# Reading a minibinder interface, one mutant at a time

The starting design is a 92-residue minibinder that rests two helices against an acidic, mostly helical patch of its target, a pectinesterase inhibitor domain-containing protein from Convolvulaceae.

Target sequence: MAVPRLLSRLPLPIFSLAFALLLRLSDATAQVDPALISRACEYAKGGTTCVAWLQDNEDDAELSGIDRSDPDSIAFFSLKKIEKEAVTVSEAVSAKLSAGTAEDLSPVTQQGLAECKDHYVPAVDLIEEAVDSLAGKAYPDAMKFLKASTLDLVACQKSLAKLGTDKKDTKADAHATDAINRRDLLASHVALAQSILEFAASGGGAAASVAAPPS

Starting binder: SGATPAELKAMIGEIREAYYAVRKAREAGLSREAAEFENILIRRLRRLRDSIGEPNDDALRVMEVYADLFKSRGLDPEAIRLAREAVEKLRS

The two are predicted to dock like this:
């Protein structure tokens, strides 16, 4: 049963995708177009911070395998970045609520962090849906999912804004500050990803239209 | 009695696949195939609705967006209705 009909027939998409990925790994690294990254960041008005963010694969095995050589791949890379960042932030907030750390938190701080944490779960799911929507080239759908995820980030921000009024609890203040900073950084990257998704939806902006004039 | 959160997530994934098949078929001008995929979507939406046994905030947030997308894309009224019913069951 060398290549079972099951394996080869499978909507060979699974097999074909794995084969394509193996070929890319054999060719060493993902294709990156720095000039196109710069144009995406000009579109997003994100400056050098945007460029540095899109160039940084964080030595992550998955991110390192994603091309940044066309508008869709740059948008896909940015969405995968914020997905991983959201998980990391969610885990960091959860760690603050663990038994060993939570003992240092006032009840008000524990509640604020817990309320914020509860918003990261749907936020991650919504970002995942945006990734899947982009894979299907459903740009408006991806934008709606990503916009919906920002509502969870705003809700978390509101939960955290109530903290830090007790100047006598310096450990709780540090944890609240760290949670605020992590949420704020993620939100700034989500905003970049929204603009980069628009860039991809437009075919790479005005430059793409000029470079490939319609017949 | 109801589906677990993981099972609901898997059912939503199946709904997404059917929805994208509808959209791709419409974009290709394949009207008969789009209608067939829309029937599959409707069956998967019924299964989701019938599998919801308790509120689930994560599934709710995702399905609210799908209900809105189905309406804005002019999908079959039955698909829109079923998505809204699933939203109400996930909320309550």
């Amino acid at each position: 049963m060398a290549v079972p009909r099951l394996l080869s027939r499978l909507p060979l998409p699974i097999f074909s995708l794995a084969f394509a990925l193996l070929l890319r790994l054999s060719d060493a690294t993902a294709q990156v177009d720095p000039a196109l990254i710069s144009r995406a960041c000009e579109y997003a008005k994100g400056g050098t911070t945007c460029v540095a963010w899109l160039q940084d694969n964080e030595d992550d095995a998955e991110l390192s395998g994603i091309d940044r050589s066309d508008p869709d791949s740059i948008a896909f890379f940015s969405l995968k970045k914020i997905e991983k960042e959201a998980v990391t932030v969610s885990e960091a907030v959860s760690a603050k609520l663990s038994a060993g750390t939570a003992e240092d938190l006032s009840p008000v701080t524990q509640q604020g962090l817990a309320e914020c944490k509860d918003h990261y779960v749907p936020a991650v799911d919504l970002i995942e849906e945006a990734v899947d929507s982009l894979a299907g080239k459903a740009y408006p759908d991806a934008m709606k999912f990503l916009k919906a995820s920002t509502l969870d980030l705003v809700a978390c921000q509101k939960s955290l804004a109530k903290l830090g009024t007790d100047k006598k609890d310096t450990k709780a203040d540090a944890h609240a500050t760290d949670a605020i900073n992590r949420r704020d950084l993620l939100a700034s990257h989500v905003a970049l990803a929204q603009s980069i998704l628009e860039f991809a939806a437009s075919g790479g902006g005005a430059a793409a239209s000029v470079a490939a004039p319609p017949s | 009695s109801g589906a677990t959160p993981a099972e609901l997530k898997a059912m939503i994934g199946e709904i997404r696949e059917a929805y994208y098949a509808v959209r791709k078929a419409r974009e290709a001008g394949l009207s008969r195939e789009a209608a067939e995929f829309e029937n599959i979507l409707i069956r998967r939406l019924r299964r989701l609705r019938d599998s919801i046994g308790e509120p689930n905030d994560d599934a709710l947030r995702v399905m609210e967006v799908y209900a809105d997308l189905f309406k804005s894309r002019g999908l079959d009224p039955e698909a829109i209705r079923l998505a809204r019913e699933a939203v109400e069951k996930l909320r309550s």

The binder's helix 1 offers K9, R16 and R23 to target carboxylates. Its helix 3 lies across target P122, L126 and F145, with salt bridges alongside. Throughout, residues numbered above 100 belong to the target and the rest to the binder.

All structures and binding outcomes here come from computation, not experiment. Each mutant is built on and compared with the reference, the best design so far.

## 1. Y66M

Problem: What does Y66M do in helix 3?

Solution: It is predicted to weaken binding. Y66 hydrogen-bonds to target E129 and packs against E129 and F145. The mutant cannot be placed reliably, but methionine lacks both hydroxyl and ring, and either may matter.

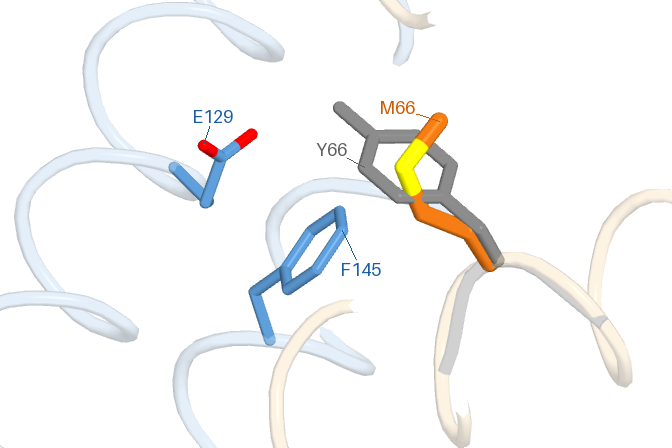
Y66M overlaid on the reference pose, with the old side chain gray, the new one orange and target E129 and F145 blue. In every panel, a dashed line is a polar contact in that particular model; a bond that most other predictions lack is treated as absent in the text.

## 2. K9A

Problem: How does helix 1 respond to K9A?

Solution: Predicted binding is weaker. K9 forms salt bridges with target D125 and E128. No dependable pose emerges with alanine, which has neither the charge nor the reach to replace them.

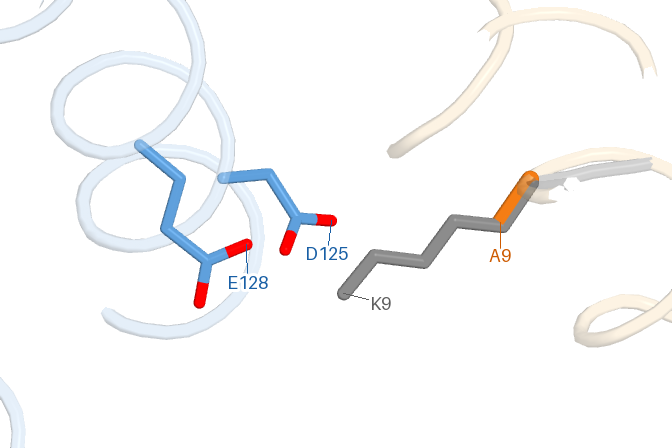
K9A on the reference pose, beside target D125 and E128.

## 3. R23I+Y66T+L69H

Problem: What happens when R23I+Y66T+L69H alters both helices?

Solution: The combination is expected to reduce affinity sharply. In the reference, R23 pairs with target D141, while Y66 and L69 both lean on F145. The mutant's placement is uncertain, and no single substitution can take the blame.

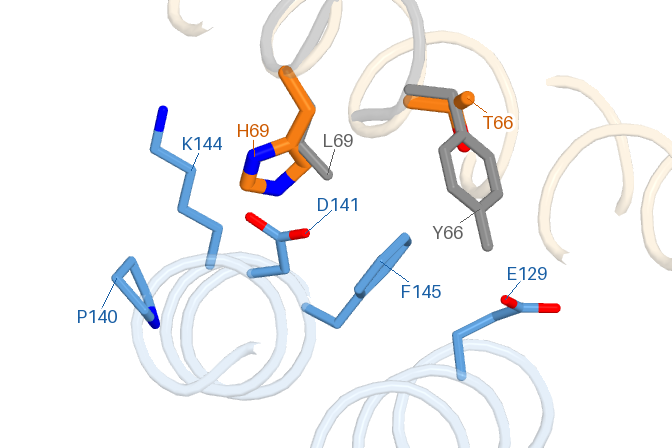
L69H and Y66T overlaid near target E129, D141, K144 and F145.

## 4. R61Y

Problem: Does helix 3 favor the aromatic ring of R61Y?

Solution: No, it is predicted to impair binding. R61 packs against target P122 and L126, hydrogen-bonds to the A148 backbone and forms a salt bridge with D152. Tyrosine's contacts are unresolved, but a neutral ring probably cannot do all these jobs.

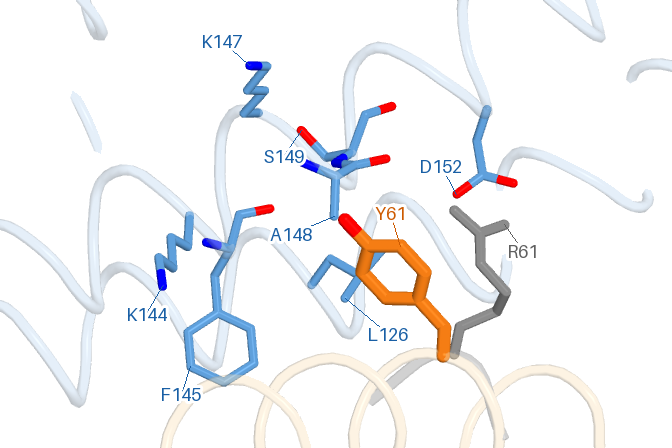
R61Y on the reference pose, near target L126, A148 and D152.

## 5. V65L

Problem: What comes of the extra carbon in V65L?

Solution: Predicted binding is weaker. V65 sits against target K144 and F145. Leucine may fit that space poorly, although there is no trustworthy pose to confirm crowding.

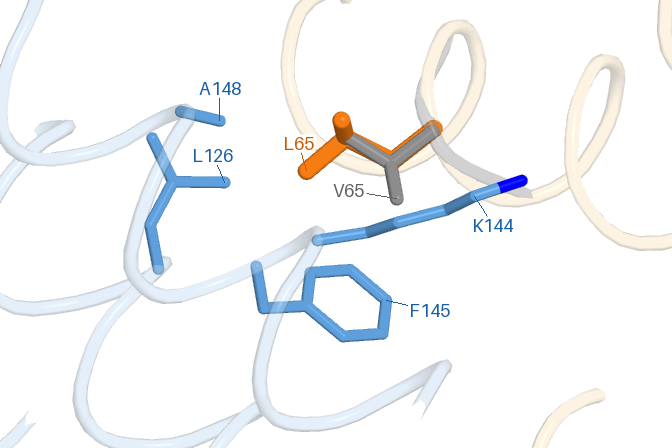
V65L overlaid among target L126, K144, F145 and A148.

## 6. I12Y+V62Y+L69N

Problem: How do two tyrosines and an asparagine fare in I12Y+V62Y+L69N?

Solution: Together they are predicted to weaken binding. I12 only grazes target E129, whereas V62 packs against D125 and E129, and L69 against D141, K144 and F145. Added bulk or lost nonpolar packing could be responsible, but the new arrangement is unclear.

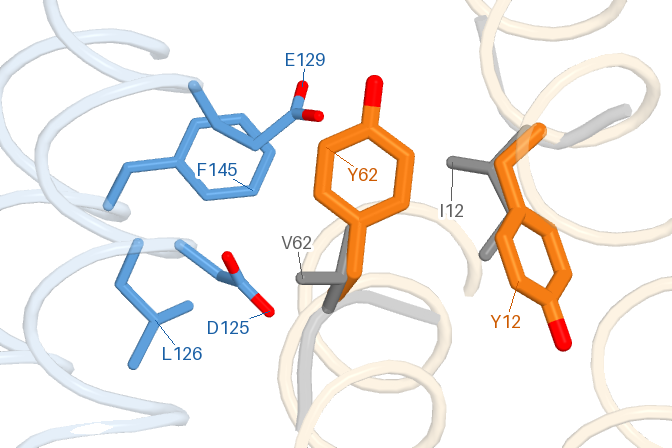
V62Y and I12Y on the reference pose, with target D125, L126, E129 and F145.

## 7. I12N+R16G+K24E

Problem: What follows from I12N+R16G+K24E, all in helix 1?

Solution: The trio is expected to reduce affinity. I12 and K24 hardly reach the target, but R16 forms salt bridges with E129 and D132. With no reliable pose, plausible causes include losing those bridges, loosening the helix with glycine and adding negative charge.

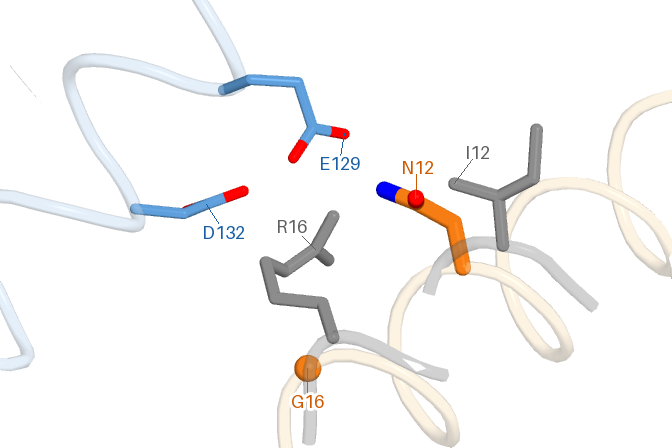
R16G and I12N overlaid beside target E129 and D132.

## 8. Y19N+R23D+V62N

Problem: Do the small polar side chains of Y19N+R23D+V62N suit this site?

Solution: Predicted binding is much weaker. Y19 and R23 both engage target D141, which an aspartate might repel, and V62 supplies nonpolar packing. The mutant finds no convincing placement, and these effects cannot be separated.

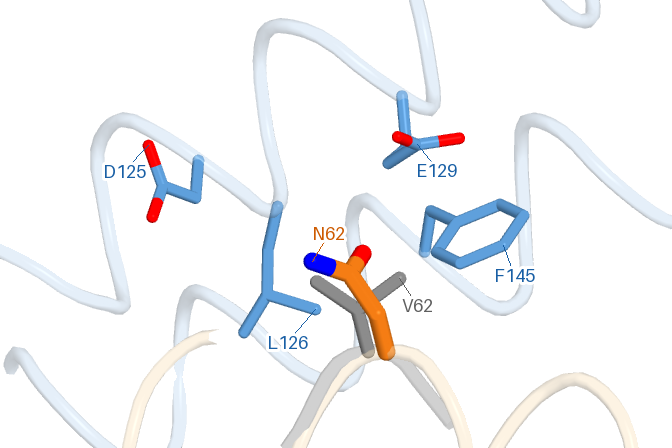
V62N on the reference pose, near target D125, L126, E129 and F145.

## 9. D58S

Problem: What is the effect of D58S in helix 3?

Solution: It is predicted to strengthen binding greatly. D58 packs against target V121 and P122 but holds its negative charge close to D125. Serine still touches P122 and hydrogen-bonds to D125, likely turning repulsion into attraction. Elsewhere, binder Y20 loses its packing against S133. This mutant becomes the reference.

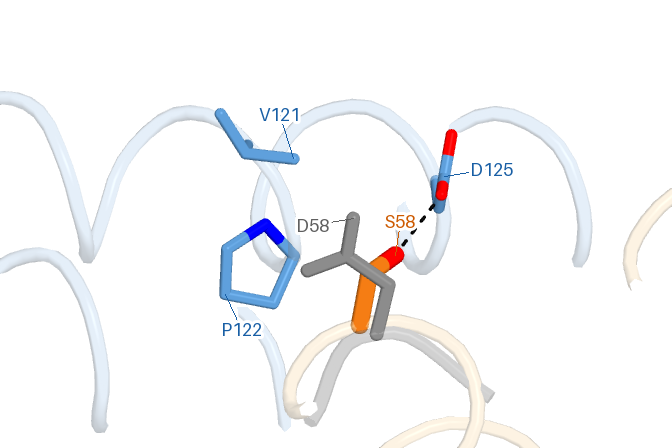
D58S with target V121, P122 and D125.

## 10. R23K

Problem: Does exchanging one positive residue for another, R23K, matter?

Solution: Predicted binding is essentially unchanged. Lysine gives up the salt bridge to target D141 and only brushes A138. Binder Y20 trades some contacts for others, including a hydrogen bond to D141, which may compensate. The reference keeps R23.

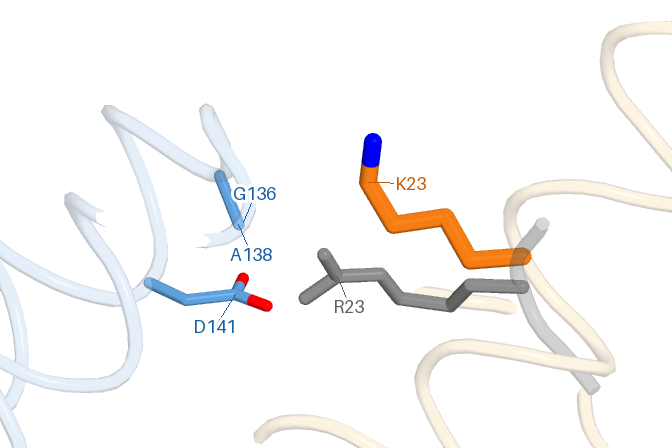
R23K with target G136, A138 and D141.

## 11. D57R

Problem: How does the charge reversal D57R play out in helix 3?

Solution: It is expected to enhance affinity. D57 scarcely reaches target P122, while the longer arginine packs against both P122 and D118. Positive charge probably also suits this acidic neighborhood. D57R joins D58S in the reference.

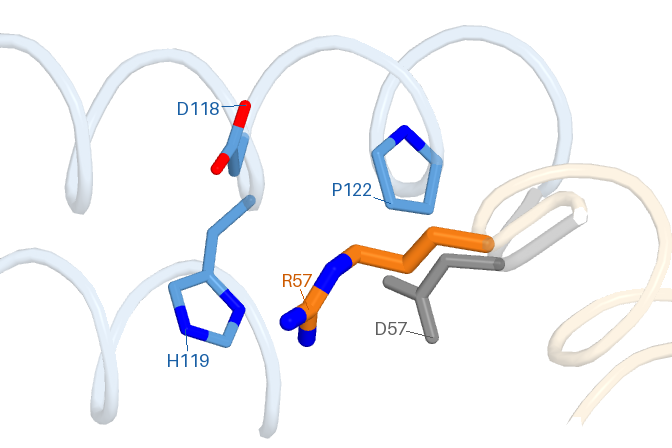
D57R with target D118, H119 and P122.

## 12. R57H+R61W+R73N

Problem: What if R57H+R61W+R73N replaces three arginines?

Solution: The set is predicted to impair binding severely. H57 and N73 make only glancing contact. W61 packs against target P122, L126, L151 and D152, but the A148 hydrogen bond is gone, as are the R61–D152 and R73–D141 salt bridges. New hydrogen bonds from binder Y20 and S72 apparently cannot make up the difference.

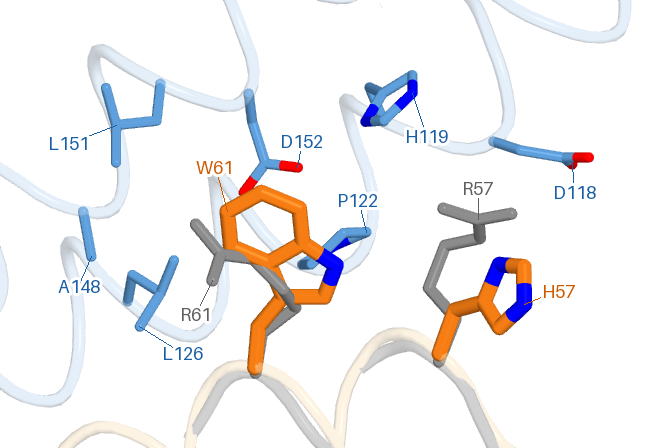
R61W and R57H near target D118, P122, L126, L151 and D152.

## 13. Y20T+R61M+L69Q

Problem: Where does Y20T+R61M+L69Q leave the design?

Solution: Predicted binding is far weaker. The original side chains provide a hydrogen bond to target S133, a salt bridge to D152 and packing against F145, respectively. Any of these could matter, and the mutant's own contacts are uncertain.

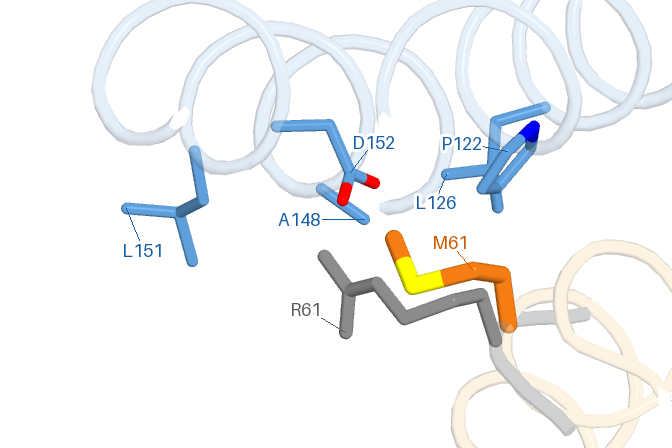
R61M overlaid among target P122, L126, A148 and D152.

## 14. R61L

Problem: What does the nonpolar substitution R61L do alone?

Solution: It is predicted to weaken binding greatly. Leucine retains only the contact with target P122, losing L126, A148 and D152. Binder R57 leaves D118 for H119 and D152 without rescuing the result. Together with R61Y, this suggests that position 61 needs arginine's combination of reach, charge and hydrogen bonding.

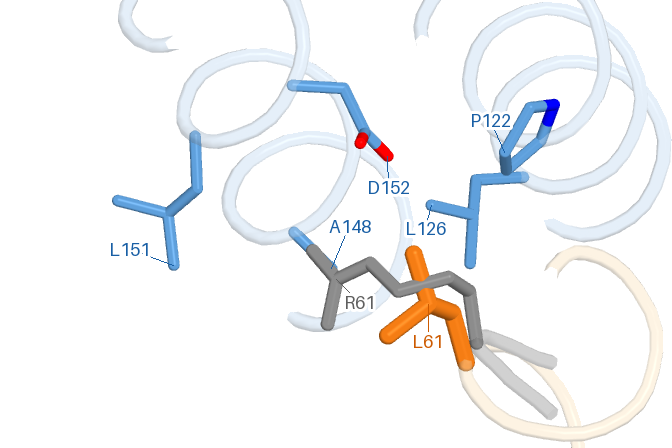
R61L with target P122, L126, A148 and D152.

## 15. D68E

Problem: Does the longer acid of D68E make a difference?

Solution: Predicted binding stays about level. In the current reference, D68 only skims target K144. Glutamate packs against that lysine, seemingly to little effect, so the reference is unchanged.

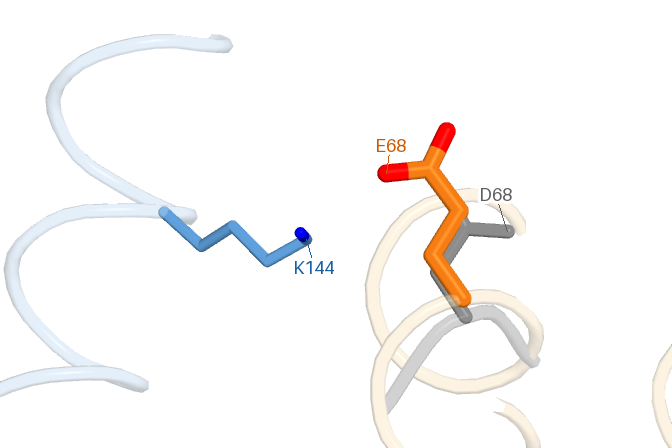
D68E beside target K144.

## 16. R16I+S58V+D68W

Problem: How does the more hydrophobic R16I+S58V+D68W compare?

Solution: It is expected to reduce affinity substantially. Isoleucine cannot reproduce R16's salt bridges to target E129 and D132, and valine lacks the hydroxyl that S58 offers D125. No pose is reliable, so tryptophan's part is unknown.

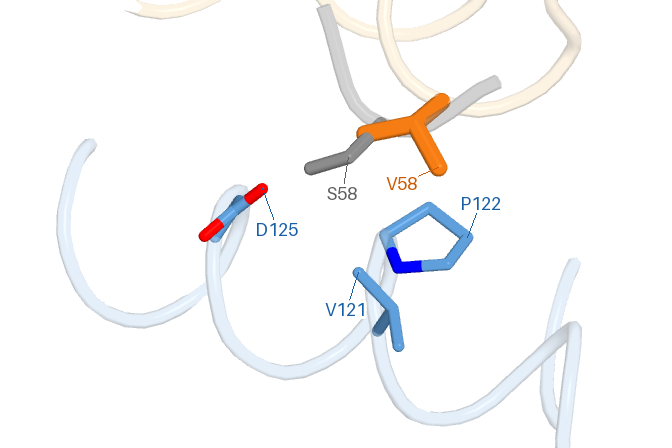
S58V near target V121, P122 and D125.

## 17. S1M+R23L+D68E

Problem: What results from combining S1M+R23L+D68E?

Solution: The combination is predicted to improve binding. E68 forms a salt bridge with target K144, L23 gives up the one with D141, and residue 1, in a loop, has no lasting target contact either way. Since D68E alone makes little difference, the contacts do not fully explain the gain. All three are carried forward.

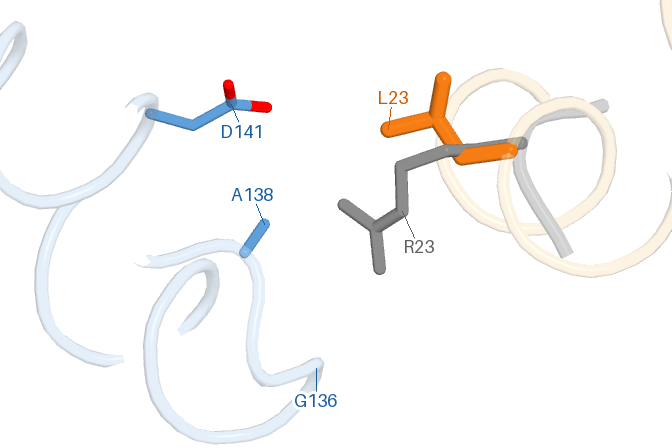
R23L with target G136, A138 and D141.

## What this target wants

The best design overall is S1M+R23L+D57R+D58S+D68E, with a confidently modelled interface and much stronger predicted binding than the start.

Final binder: MGATPAELKAMIGEIREAYYAVLKAREAGLSREAAEFENILIRRLRRLRDSIGEPNRSALRVMEVYAELFKSRGLDPEAIRLAREAVEKLRS

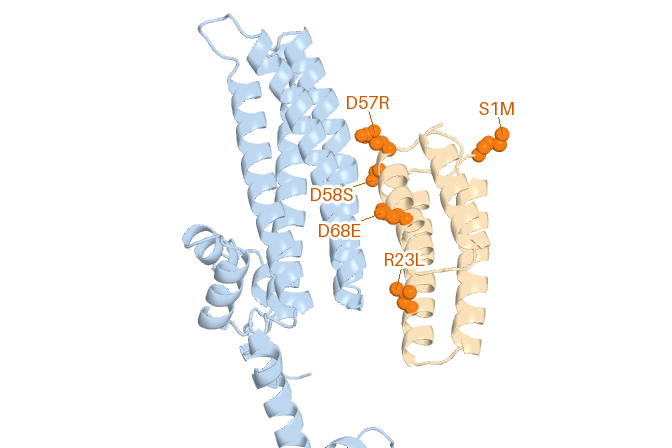
The final complex, with the target pale blue, the binder pale orange and side chains that differ from the start as orange spheres.

The predictions favor long, positive side chains facing the target's acids: K9 for D125 and E128, R16 for E129 and D132, R57 and R61 for D152, and R73 for D141. Single substitutions support positions 9, 57 and 61, while 16 and 73 change only in combinations. Beside target D125, position 58 does best with a small, neutral hydrogen-bonding residue, serine. An acid fits at 68, opposite target K144.

Between these charges, the favored design keeps nonpolar V62, V65 and L69, with Y66 linking target E129 and F145. Y19 and Y20 add hydrogen bonds to D141 and S133, and position 23 can do without its salt bridge.

The predictions argue against acids at 57 and 58, trimming K9 to alanine, enlarging V65 to leucine, exchanging Y66 for methionine and, especially, trading R61 for a hydrophobic side chain.